A leucine on the surface of the target, a transcriptional activator (possibly a single domain of it), lay where two helices of a 69-residue minibinder met the site. All structures and outcomes here were computed, with a model judging each substitution's effect on binding, and none was measured.

Target sequence: MELSKKRLAALEEDFEDYCQIDRLIAIRSLEIEHPWRESDGNIGGGRASTINKPQESITLKKDADKQLNRLLSLRRQGDNAINRMNDEQLNIFSIRFKSDGYYDWDTIGDLTHNPHSQIYRKRYKILELLANEQGIC

Starting binder: HISEEERKKLEEFAKELEAATTSDEAFAIMDKIMKTSKSEEGKKLARKAYEKFAELEELEREAKKKEQQ

That leucine was Leu111, part of a target surface that also included Ile95, Tyr103 and polar residues such as Asp87 and Asn91. Below, residues numbered above 80 belong to the target, and all others to the binder.

## Candidate 1: Ala46

Valine in place of Ala46 came out far behind the starting design in the prediction. This helix 3 alanine had only grazed the target's Leu111, and with valine the model could not place the binder reliably. A branched side chain may have been too bulky here.

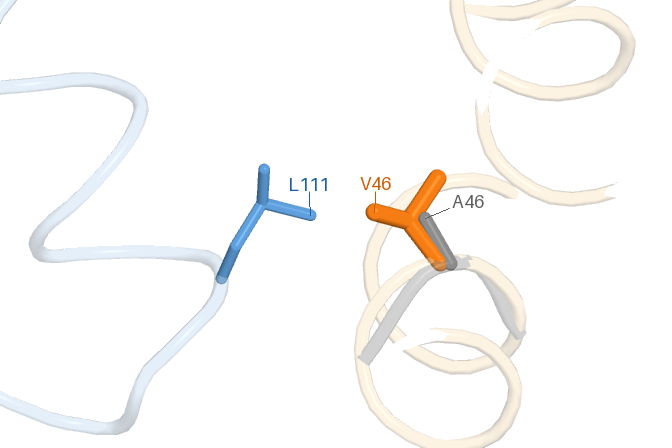
Valine in place of Ala46 near Leu111, overlaid on the earlier pose, with the old side chain gray, the new one orange and the target residue blue. The close-ups each come from a single predicted structure, whose polar contacts are dashed; the text follows the consensus of the predictions, so the two can differ.

## Candidate 2: Phe27 and Met30

Tyrosine in place of Phe27, together with arginine in place of Met30, fell far behind in the prediction. The original helix 2 residues had rested on the target's Ile95 and Leu111, respectively, and the variant had no dependable pose. A charge against that greasy patch was a plausible cause, though the pairing left the blame unassigned.

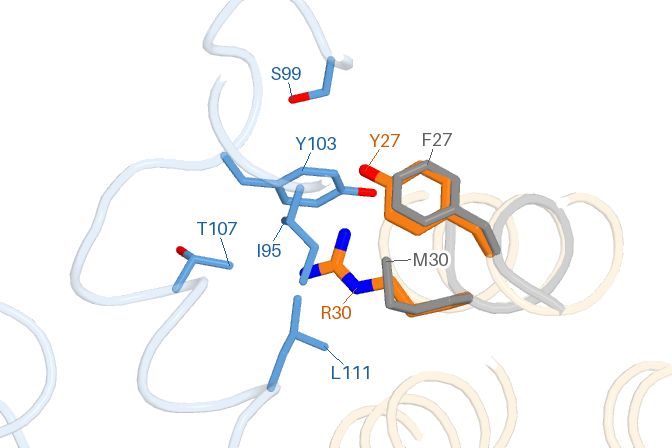
Tyrosine in place of Phe27 and arginine in place of Met30, overlaid on the earlier pose near target Ile95, Tyr103 and Leu111.

## Candidate 3: Glu58

With arginine in place of Glu58, the binder came out ahead in the prediction. The helix 3 glutamate had pressed against the target's Asp87, putting like charges together. Arginine hardly touched Asp87, so the gain probably came from relieving repulsion. This became the running best.

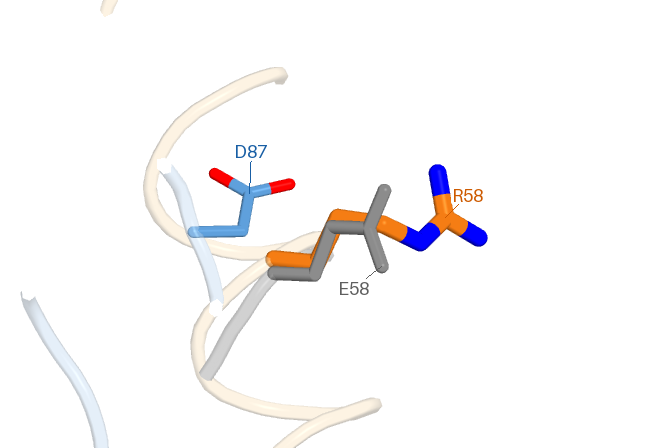
Arginine in place of Glu58, beside target Asp87.

## Candidate 4: Lys35 and Arg58

Glutamate in place of Lys35 and histidine in place of Arg58 together moved ahead of the running best in the prediction. Position 35, on helix 2, gave up its contact with the target's Tyr102, while His58 made a hydrogen bond to Asp87. Elsewhere, the binder's Phe27 reached Ser99 and its Arg47 formed a salt bridge with Asp110. The histidine's bond may have helped, but neither substitution was tested alone. Both were carried forward.

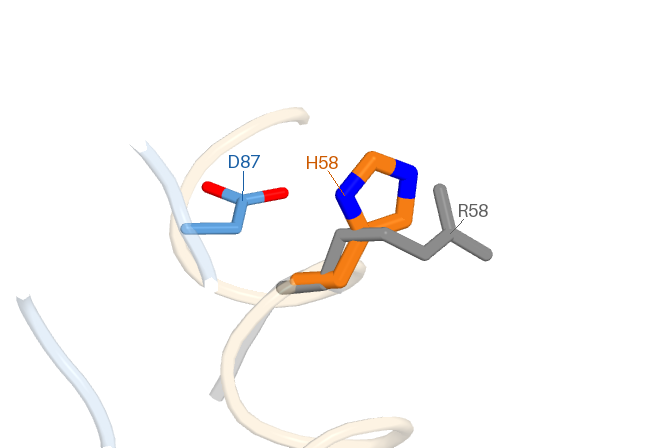
Histidine in place of Arg58, beside target Asp87.

## Candidate 5: Glu51

Alanine in place of Glu51 came out behind in the prediction. The helix 3 glutamate had hydrogen-bonded to the target's His113, which a methyl group cannot do. The binder's Arg47 also slipped off His113, and Tyr50 off Leu111, suggesting that Glu51 helped seat its neighbours.

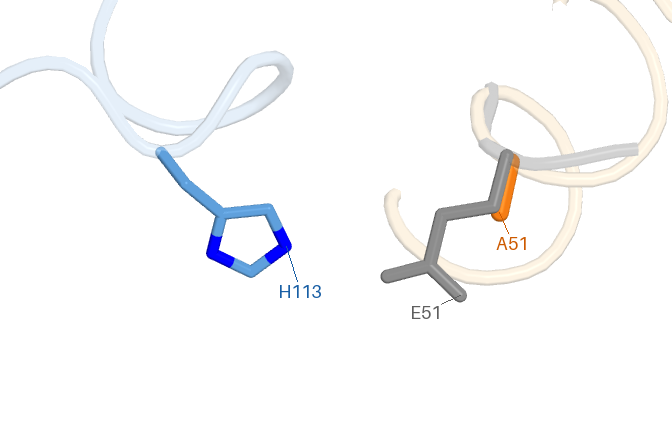
Alanine in place of Glu51, near target His113.

## Candidate 6: Tyr50 and Arg61

The prediction put glutamate in place of Tyr50, combined with valine in place of Arg61, far behind. On helix 3, Tyr50 had covered the target's Asn91, Ile95, Leu111 and Thr112, while Arg61 had paired with Asp87 and leaned on Leu90. No convincing complex emerged, perhaps because both a broad ring and a salt bridge were removed.

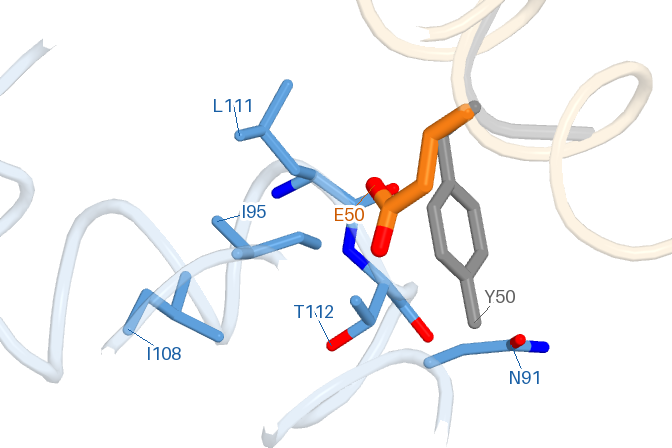
Glutamate in place of Tyr50, overlaid on the earlier pose among target Asn91, Ile95, Leu111 and Thr112.

## Candidate 7: Arg61

Lysine in place of Arg61 finished far behind in the prediction. It kept the salt bridge to the target's Asp87 but lost the packing on Leu90, and the binder's Arg47 lost its bridge to Asp110. Positive charge alone was apparently insufficient, and arginine's broad, flat guanidinium group may have fitted this spot better.

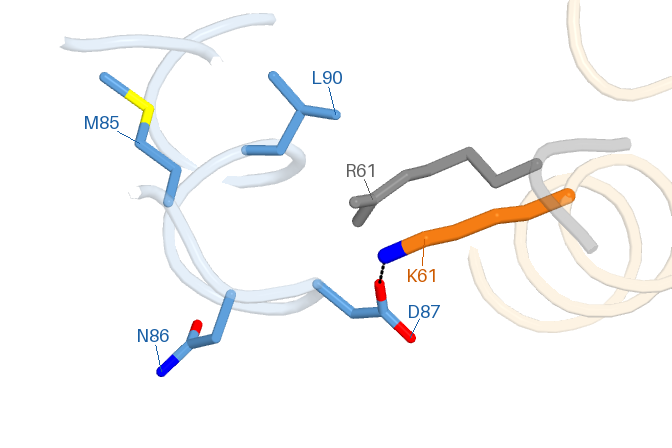
Lysine in place of Arg61, near target Met85, Asp87 and Leu90.

## Candidate 8: Phe27

Leucine in place of Phe27 came out ahead in the prediction. The ring had touched the target's Ser94, Ile95 and Ser99, whereas leucine kept only Ser99. However, the binder's Met30 and Asp31 now lay against Tyr103, and Asp31 hydrogen-bonded to the Asp100 backbone, although Arg47 left Leu111. The smaller side chain may have let helix 2 settle more snugly. Leu27 joined Glu35 and His58 in the running best.

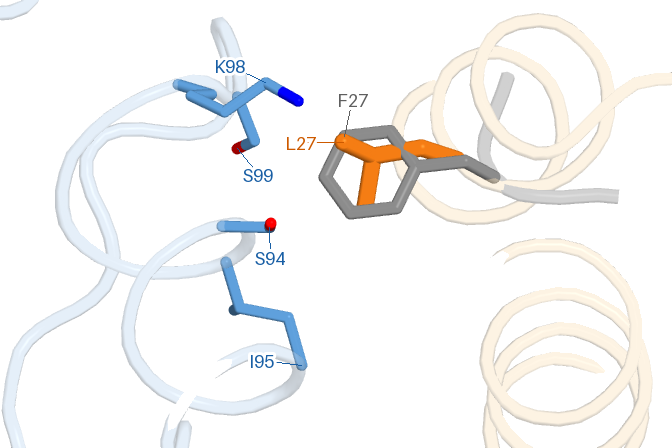
Leucine in place of Phe27, near target Ser94, Ile95, Lys98 and Ser99.

## Candidate 9: Met30 and Phe53

A candidate with glutamine in place of Met30 and valine in place of Phe53 landed far behind in the prediction. Methionine had nestled against the target's Ile95, Tyr103 and Leu111, which glutamine merely brushed. On helix 3, Phe53 had covered Asn91 and Ser94, while valine scarcely reached Asn91. The binder's Met34 also lost Leu111. Poorer packing was the likely cause, with each substitution's share unknown.

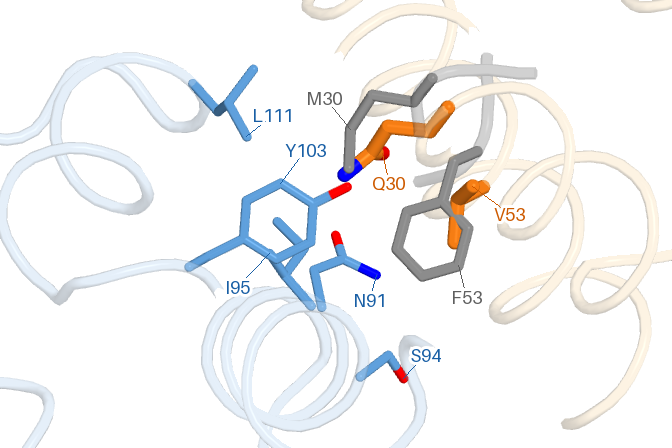
Glutamine in place of Met30 and valine in place of Phe53, near target Asn91, Ser94, Ile95, Tyr103 and Leu111.

## Candidate 10: Glu57

Valine in place of Glu57 came out about level in the prediction. It preserved this helix 3 position's packing on the target's Leu90 but dropped hydrogen bonds to Asn91 and Ser94. Those bonds may have been worth little overall, since polar groups must shed water to form them. The running best kept Glu57.

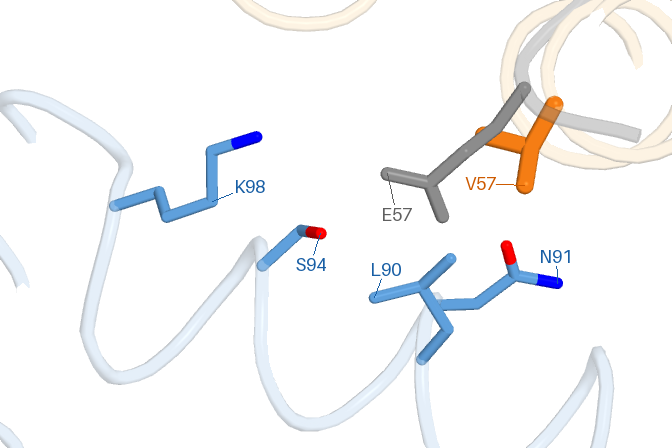
Valine in place of Glu57, near target Leu90, Asn91 and Ser94.

## Candidate 11: Leu27

With lysine in place of Leu27, the design fell behind in the prediction. Lysine still rested on the target's Ser99 and added a hydrogen bond to it, but the binder's Asp31 lost its bonds to Ser99 and the Asp100 backbone. The new bond seemed to come at the expense of more useful ones.

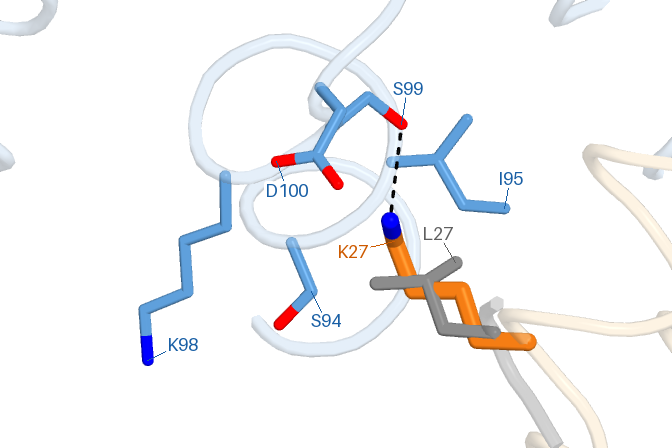
Lysine in place of Leu27, near target Lys98, Ser99 and Asp100.

## Candidate 12: Asp31 and Arg61

Serine in place of Asp31, paired with tryptophan in place of Arg61, came out far behind in the prediction. Serine still bonded to the target's Tyr103 but no longer to Ser99 or Asp100. Tryptophan lay against Ile82, Asn83 and Leu90, without arginine's salt bridge to Asp87 or its bonds to the Ile82 and Met85 backbones. Either set of polar losses could have been responsible.

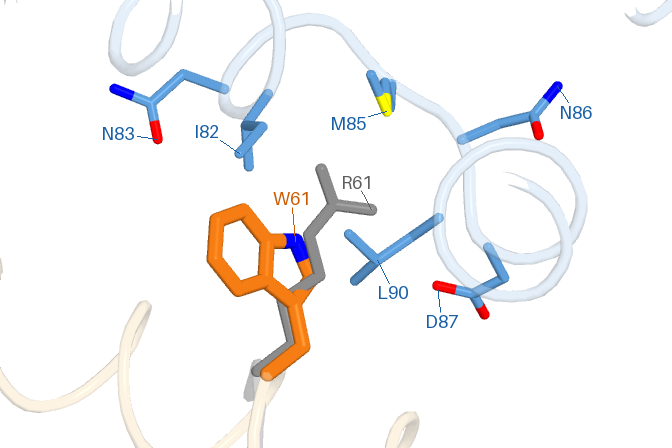
Tryptophan in place of Arg61, near target Ile82, Asn83, Met85, Asp87 and Leu90.

## Candidate 13: Ala46

Leucine in place of Ala46 ended far behind in the prediction. It made fuller contact with the target's Leu111 than alanine had, but the binder's Met30 lost that residue, and Asp31 lost its Ser99 bond and Tyr103 packing. As with valine, bulk was the likely problem, here apparently disturbing helix 2.

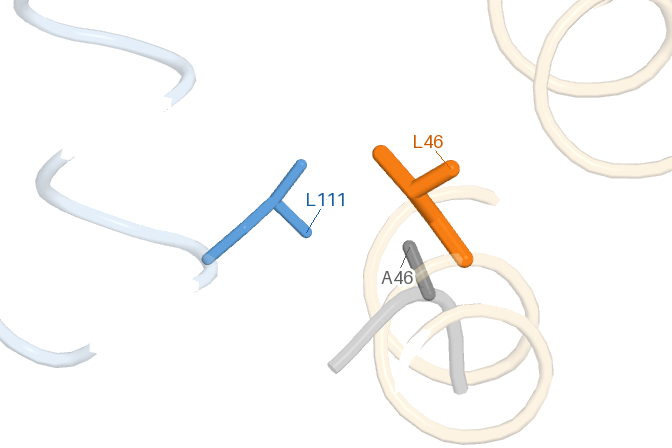
Leucine in place of Ala46, beside target Leu111.

## Candidate 14: Ala54

Proline in place of Ala54 left the binder far behind in the prediction. Alanine had only skimmed the target's Asn91, yet the variant could not be docked with confidence. Proline lacks the backbone hydrogen that helices use for bonding, so it probably distorted helix 3.

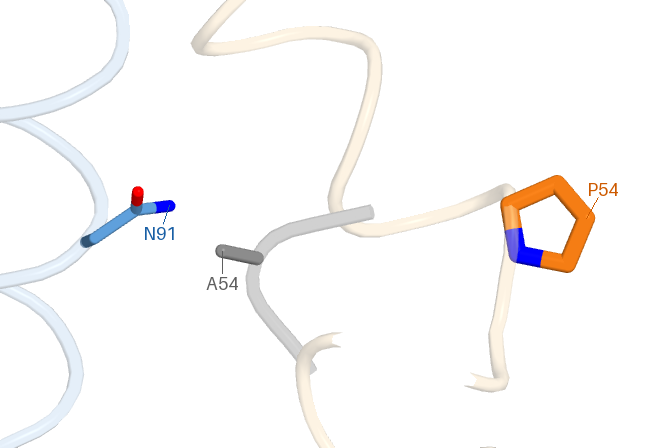
Proline in place of Ala54, overlaid on the earlier pose near target Asn91.

## Candidate 15: Arg47

In the prediction, glutamate in place of Arg47 came out far behind. The helix 3 arginine had hydrogen-bonded to the backbone of the target's Asp110 and rested on His113. Glutamate held no lasting contact, and the binder adopted another pose, possibly because an acid could not donate that bond and was repelled by Asp110.

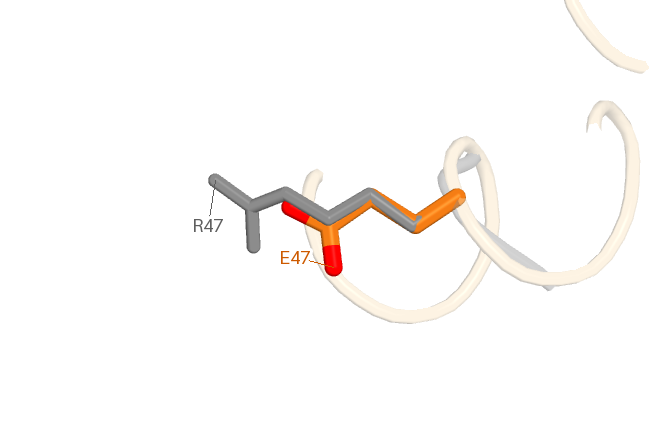
Glutamate in place of Arg47, with the old binder overlaid on the new pose and no target residue close enough to draw.

## Candidate 16: Tyr50

Arginine in place of Tyr50 dropped far behind in the prediction. Tyrosine had spanned the target's Asn91, Ile95, Leu111 and Thr112, and without it the model found no trustworthy arrangement. A flexible, charged side chain was presumably a poor replacement for a ring on this largely nonpolar surface.

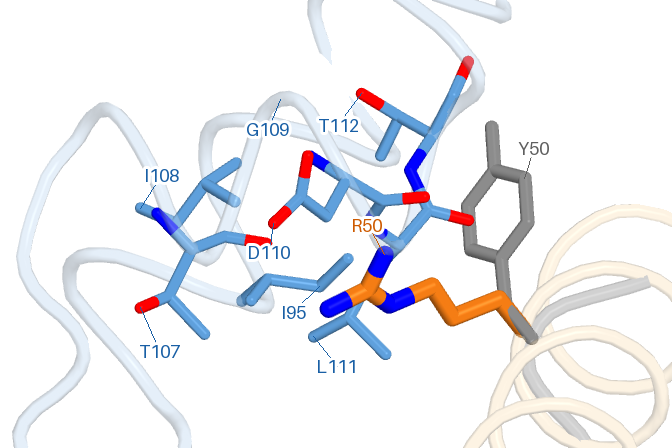
Arginine in place of Tyr50, overlaid on the earlier pose near target Ile95, Leu111 and Thr112.

## Candidate 17: Asp31

Valine in place of Asp31 came out far behind in the prediction. It still touched the target's Tyr103, but the hydrogen bonds to Ser99, Tyr103 and the Asp100 backbone were gone. Unlike those of Glu57, these bonds appeared to matter a great deal.

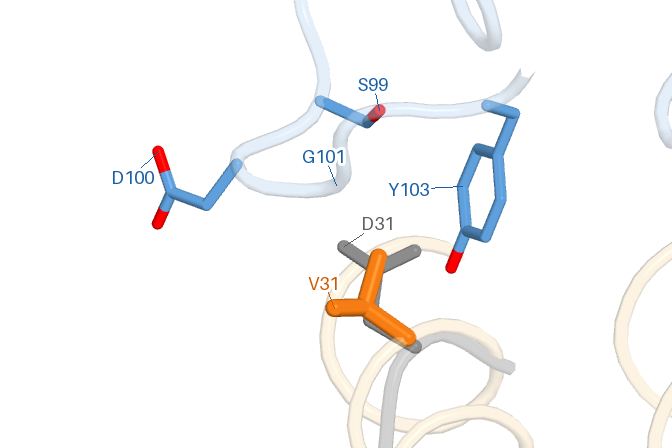
Valine in place of Asp31, near target Ser99, Asp100, Gly101 and Tyr103.

## What the predictions favored

The overall best was candidate 8: HISEEERKKLEEFAKELEAATTSDEALAIMDKIMETSKSEEGKKLARKAYEKFAELEHLEREAKKKEQQ

It carried leucine in place of Phe27, glutamate in place of Lys35 and histidine in place of Glu58. It came out far ahead of the start in the prediction, with a confidently modelled interface.

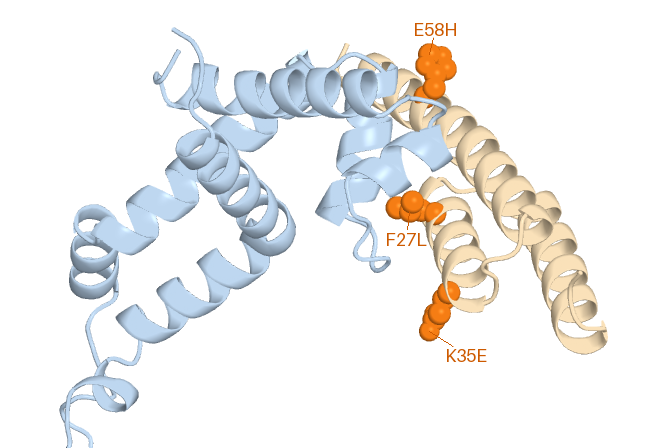
The final complex, with the target pale blue, the binder pale orange and side chains that differ from the start as orange spheres.

The predictions favored a nonpolar centre, with the binder's Met30, Met34 and aromatic Tyr50 covering the target patch formed by Ile95, Tyr103 and Leu111. Around it they favored specific polar partners: aspartate at 31 for the loop from Ser99 to Tyr103, arginine at 47 for the Asp110 backbone, and arginine rather than lysine at 61 for Asp87 and Leu90. Leucine suited position 27, glutamate did better than alanine at 51, and the best design offered Asp87 a hydrogen bond from His58. Position 57 tolerated valine.

The choices to avoid, by these predictions, were acids at 47 or 58, charged or polar replacements in the nonpolar centre, lysine at 27, a nonpolar side chain at 31, extra bulk at 46 and proline within helix 3.